The binder covers a face of the target built from neighboring strands and the loops beside them. At its center lie greasy and aromatic residues, L56, W76, F110 and L122. Around them sit polar and charged ones: D30 near one edge, D78, H112 and R117 toward another, and D124 beyond L122. The target is a glycan binding protein Y3-like domain-containing protein from Coprinopsis marcescibilis. The binder is a nanobody, which reaches this face with its three variable loops, CDR1, CDR2 and CDR3. All structures and binding effects described here are computed predictions; none has been measured. Residues are numbered sequentially along each chain shown, not by an antibody scheme.

Target sequence: MFKGTLTAVLTIAVLVANVSAQDWDVGCIDTGVSANCFDFIDSFCGSIGGITVRPLDNVARCFNLDSKVKCDFTAWFDTPGNSTKSAEPSVESCKQLLGIASKLCPMGGFGHITGERGFQYLVDPNLGSCGSDEANGNPS

Starting binder sequence: QVQLVESGGGLVQPGRSLRLSCAASGYSSGSFFAAWYRQAPGKQRELVASINSYGETSYADSVKGRFTISRDNGKNTVYLQMNSLKPEDTAVYYCNVLKGFYWGQGTQVTVSS

In the starting design, F33 (CDR1) and L98 and K99 (CDR3) pack over the greasy center, while E56 (CDR2) forms a salt bridge with the target's R117. Each mutant below is made from the best design so far, which at first is the starting design.

Problem. Y54 sits in CDR2, its ring packed on the target's H112 and R117. What would you expect if Y54D were applied to the binder and then tested against the target?

Solution. Expect much weaker binding, probably. The model finds no clear placement for D54, and the starting design stays the best. The likely reason is that a small, charged side chain cannot replace the packing of a broad aromatic ring.

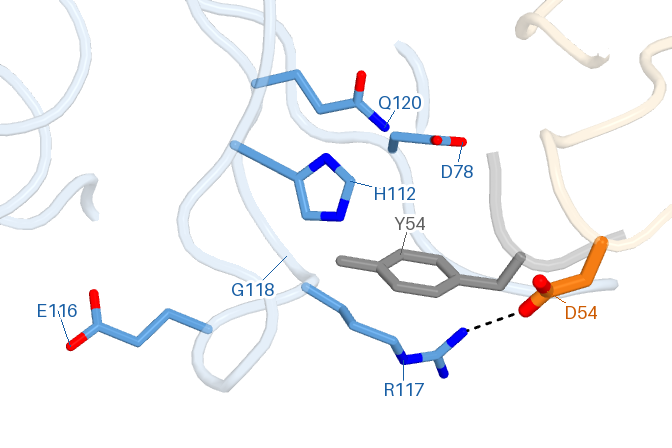
Y54D close up, with the old side chain in gray, the new one in orange and target residues including H112 and R117 in blue. Here and below, any dashes link polar atoms that lie close in one sampled model; the text counts only contacts that most of the models share.

Problem. Two edits come together: Y54L in CDR2, where Y54 packs on the target's H112 and R117, and Y102R in CDR3, where Y102 hydrogen-bonds to the target's D124. Is this binder a worse binder than the best design so far?

Solution. Yes, it is predicted to bind worse, so neither edit is kept. L54 still packs on R117 but loses H112, and R102 finds no lasting partner. W103 gains packing on the target's P139, while L98 loses L122. Leucine's lack of an aromatic ring may matter, but the pair cannot be split into separate effects.

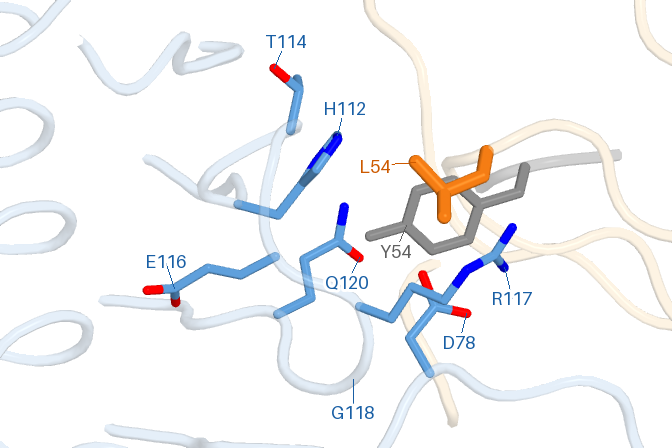
Y54L close up, with target residues including H112 and R117.

Problem. G26H changes a CDR1 glycine whose backbone hydrogen-bonds with the backbone of the target's D30. Y54D comes with it, again replacing the tyrosine on H112 and R117. Before I put this pair on the order sheet, tell me: does it hurt binding to the target?

Solution. Yes, predicted binding suffers badly, and the best design so far is unchanged. Neither new side chain has a dependable modelled position. Y54D is already predicted to be damaging alone, so this mutant says little about G26H itself.

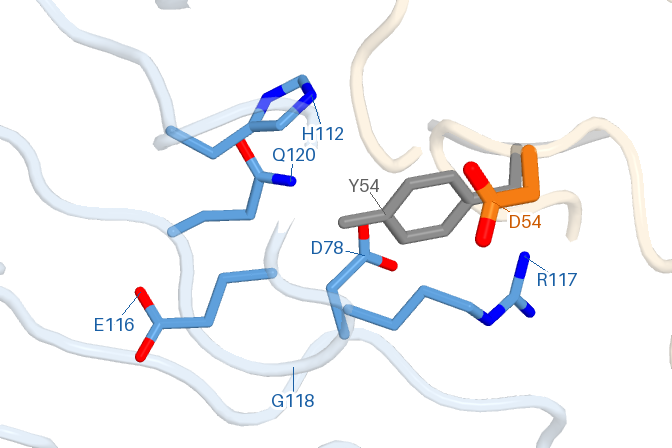
Y54D close up, with the mutant laid onto the earlier design's pose and target residues including H112 and R117.

Problem. S29, in CDR1, only grazes the target's M1. Is the S29F mutant going to bind the target worse?

Solution. Yes, much worse, according to the prediction, and S29 stays. No reliable pose emerges for F29, so there are no new contacts to read. One possible reason is size: phenylalanine is far bulkier than serine and may not fit where the loop runs close to the target.

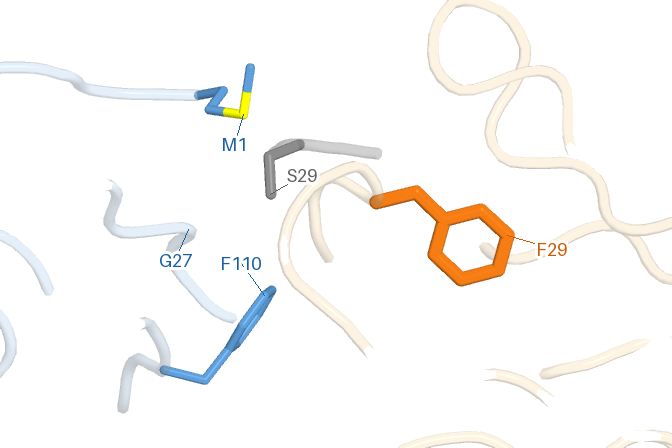
S29F close up, with the mutant laid onto the earlier design's pose and target residues M1, G27 and F110.

Problem. G26S alters the CDR1 glycine that pairs backbone to backbone with the target's D30. S53E alters a CDR2 serine whose backbone hydrogen-bonds to D78 and whose side chain hydrogen-bonds to D78 and Q120. Is the double mutant a weaker or stronger partner for the target?

Solution. Weaker, it appears from the prediction, and both edits are dropped. Neither S26 nor E53 can be placed with confidence. Putting a negative glutamate beside the negative D78 may cause repulsion, though G26S could share the blame.

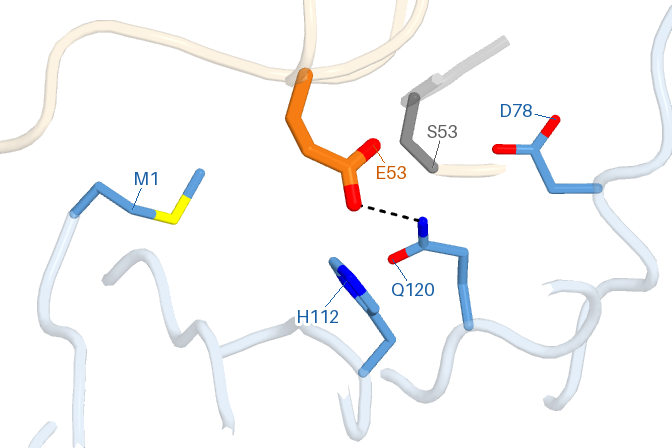
S53E close up, with target residues including D78 and Q120.

Problem. N52R is in CDR2, where N52 packs on the target's D78. F101W is in CDR3, where F101 packs on T74 and L122. What would you expect if both were applied to the binder and then tested against the target?

Solution. Expect much weaker binding, likely; the best design so far still stands. The model gives no trustworthy position for R52 or W101. With no contacts to compare and two edits at once, the cause remains open.

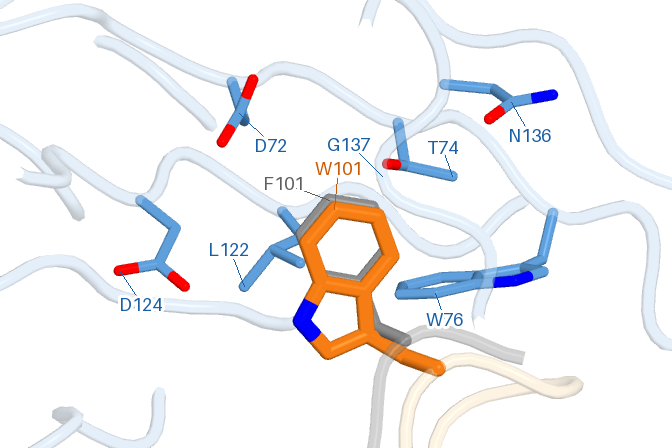
F101W close up, with target residues including T74 and L122.

Problem. S53G and Y54G strip two neighboring CDR2 side chains. S53 hydrogen-bonds to the target's D78 and Q120, and Y54 packs on H112 and R117. Is this binder a worse binder than the best design so far?

Solution. Yes, it is predicted to bind worse, and both residues are retained. Neither glycine has a confident placement. Glycine has no side chain, so the serine's side-chain hydrogen bonds and the tyrosine's packing cannot be made, which probably explains at least part of the loss.

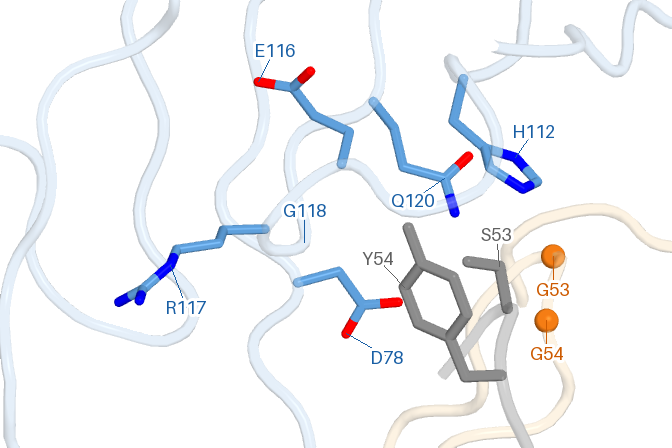
Y54G and S53G close up, with target residues including D78, H112 and R117.

Problem. Y27L is in CDR1, where the backbone of Y27 hydrogen-bonds to the target's D30 and its ring packs on F110. F101R is in CDR3, where F101 packs on T74 and L122. Before I put this pair on the order sheet, tell me: does it hurt binding to the target?

Solution. No, it actually helps, by prediction. Both edits are carried forward, so the best design so far now has L27 and R101. L27 packs on I29, while R101 packs on D72, L122 and D124 and forms salt bridges with both aspartates; L98 loses L122. A polar side chain may suit this acidic spot better than a greasy ring, but the two edits are not separated.

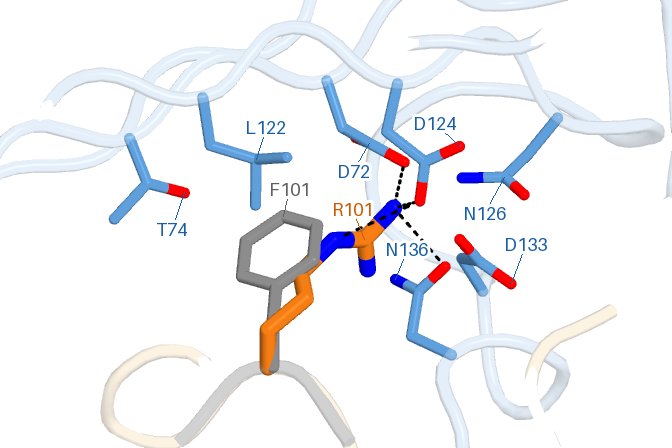
F101R close up, with target residues including D72, L122 and D124.

Problem. S53, in CDR2, hydrogen-bonds to the target's D78 through its backbone, and to D78 and Q120 through its side chain. Is the S53F mutant going to bind the target worse?

Solution. Yes, worse, the prediction says, so S53 remains for now. F53 keeps the backbone hydrogen bond to D78 and packs on F110, H112 and Q120. S58 gains a hydrogen bond to the backbone of G81, but F33 loses L56 and R101 loses its packing on D124. The contacts pull both ways and do not settle why binding falls.

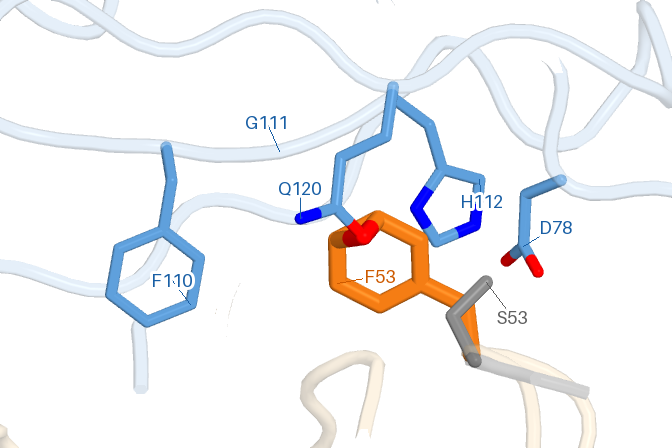
S53F close up, with target residues including D78, H112 and Q120.

Problem. R101, in CDR3, packs on the target's D72, L122 and D124, with salt bridges to both aspartates. Is the R101P mutant a weaker or stronger partner for the target?

Solution. Stronger, it appears from the prediction, and P101 joins L27 in the best design so far. P101 packs only on D72. Elsewhere, Q1 gains a backbone pairing with T31, L27 trades I29 for F110, and L98 regains L122, while F33 and K99 both lose packing on L56. The contacts do not fully explain the gain, but the salt bridges seem dispensable here.

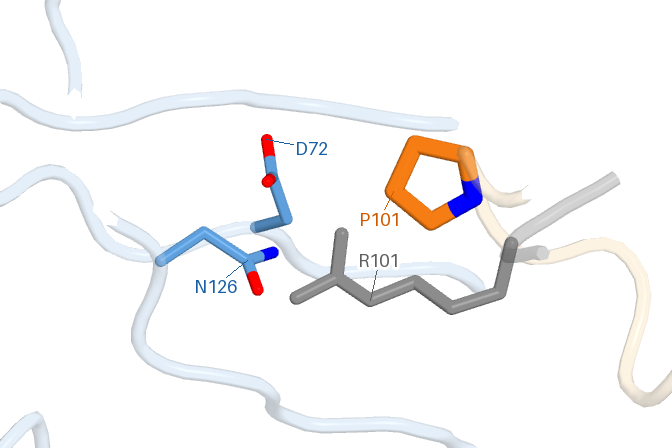
R101P close up, with the old binder laid onto the new pose and target residues D72 and N126.

Problem. L27K is in CDR1, where L27 packs on the target's F110. S53F returns in CDR2, where S53 hydrogen-bonds to D78 and Q120. What would you expect if both were applied to the binder and then tested against the target?

Solution. Expect stronger binding, probably. Both edits are kept, giving K27, F53 and P101. K27 still packs on F110; F53 keeps its backbone hydrogen bond to D78 and packs on H112 and Q120. N52 and E56 lose hydrogen bonds to the backbones of T79 and G81, and L98 loses L122. Aromatic packing by F53 may help in this setting, but S53F was unfavorable in an earlier one, and L27K is not tested alone.

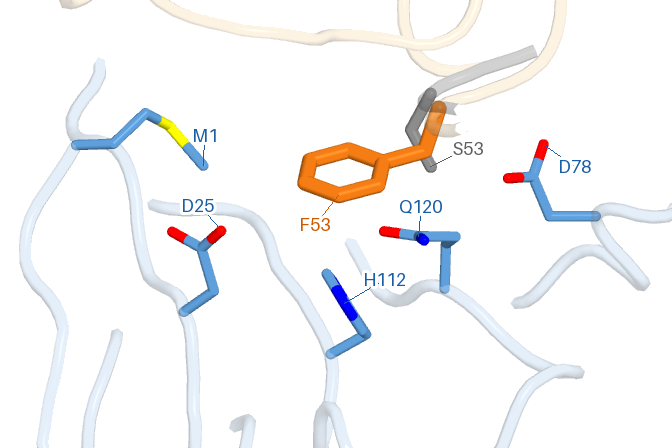
S53F close up, with target residues including D78, H112 and Q120.

Problem. F53, in CDR2, packs on the target's H112 and Q120, and its backbone hydrogen-bonds to D78. Is this binder a worse binder after F53Q than the best design so far?

Solution. Yes, it is predicted to bind much worse, and F53 stays. Q53 packs on the same two residues and hydrogen-bonds to both, but the backbone hydrogen bond to D78 is gone. Losing the aromatic ring probably costs more than the new polar contacts return.

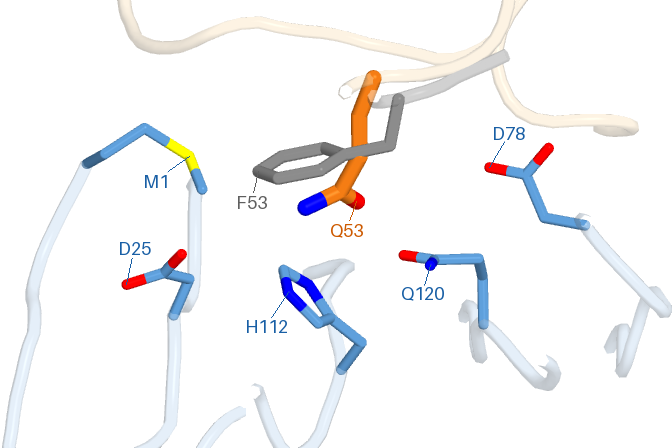
F53Q close up, with target residues including D78, H112 and Q120.

Problem. S28G is in CDR1, where S28 hydrogen-bonds to the backbone of the target's C28 through both its backbone and its side chain. P101L is in CDR3, where P101 packs on D72. Before I put this pair on the order sheet, tell me: does it hurt binding to the target?

Solution. Yes, predicted binding suffers badly, so S28 and P101 are retained. Neither replacement settles into a clear pose. Glycine cannot make the serine's side-chain hydrogen bond, a plausible part of the loss, though P101L may contribute too.

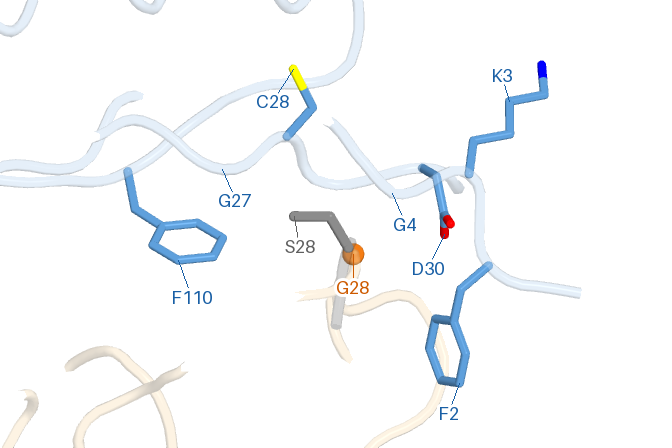
S28G close up, with target residues including C28, D30 and F110.

Problem. G30S is in CDR1, where G30 barely meets the target's M1. N52R is in CDR2, where N52 packs on D78. Is the double mutant going to bind the target worse?

Solution. Yes, much worse, by prediction, and neither edit is adopted. S30 makes no lasting contact. R52 packs on L56 and D78, forms a salt bridge with D78 and hydrogen-bonds to the backbones of T79 and G81. Yet the whole pose shifts: Q1, Q3 and S25 gain contacts, while G26 loses D30, K27 loses F110 and S28 loses its backbone pairing with C28. The new charge pairing apparently does not repay those losses.

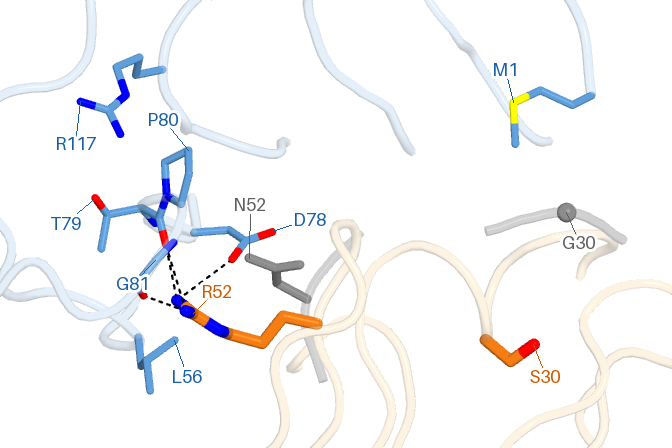
N52R and G30S close up, with target residues including D78, T79 and G81.

Problem. Y102, in CDR3, packs on the target's L122 and D124 and hydrogen-bonds to D124. Is the Y102L mutant a weaker or stronger partner for the target?

Solution. Weaker, it appears, and by a large margin in the prediction; Y102 stays. L102 makes no lasting contact, though Q1 gains a hydrogen bond to N126 and F53 gains packing on M1. Leucine's side chain cannot hydrogen-bond to D124, which is a likely reason.

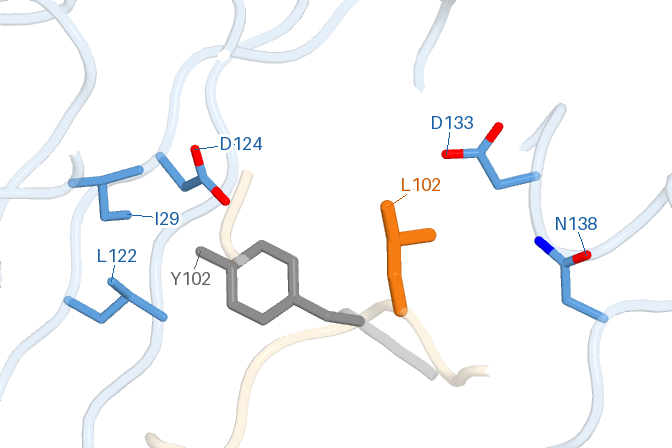
Y102L close up, with target residues including L122 and D124.

The overall best is therefore the design with K27, F53 and P101, which differs from the start by Y27K, S53F and F101P. It is predicted to bind far better than the starting design.

Final binder sequence: QVQLVESGGGLVQPGRSLRLSCAASGKSSGSFFAAWYRQAPGKQRELVASINFYGETSYADSVKGRFTISRDNGKNTVYLQMNSLKPEDTAVYYCNVLKGPYWGQGTQVTVSS

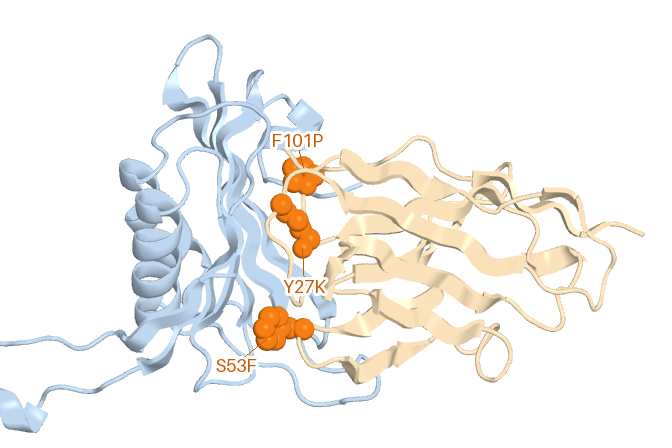
The whole final complex, with the target in pale blue, the binder in pale orange and the side chains that differ from the start as orange spheres.

What does this target want from a binder? The predictions favor aromatic side chains at two CDR2 positions. Y54 should stay tyrosine, since every mutant that replaces it does worse. F53 suits the final setting, where glutamine fails, but its value depends on the rest of the binder. In CDR3, Y102 is best kept for D124, and position 101 favors compact proline over arginine; tryptophan and leucine there appear only in failed pairs.

In CDR1, the predictions favor keeping G26 and S28 for their hydrogen bonds to the target's backbone, although their replacements are never tested alone. They also favor avoiding bulk at S29. K27 packs on F110, but its own contribution is unproven. N52 is safer left alone: arginine fails in both pairs that carry it, even when it reaches D78.

The rest of the interface is untested but consistent: greasy F33 and L98 for W76, K99 for the backbone of L56, and negative E56 for R117. The broader caution is that a new salt bridge or hydrogen bond does not guarantee better predicted binding if it disturbs contacts elsewhere.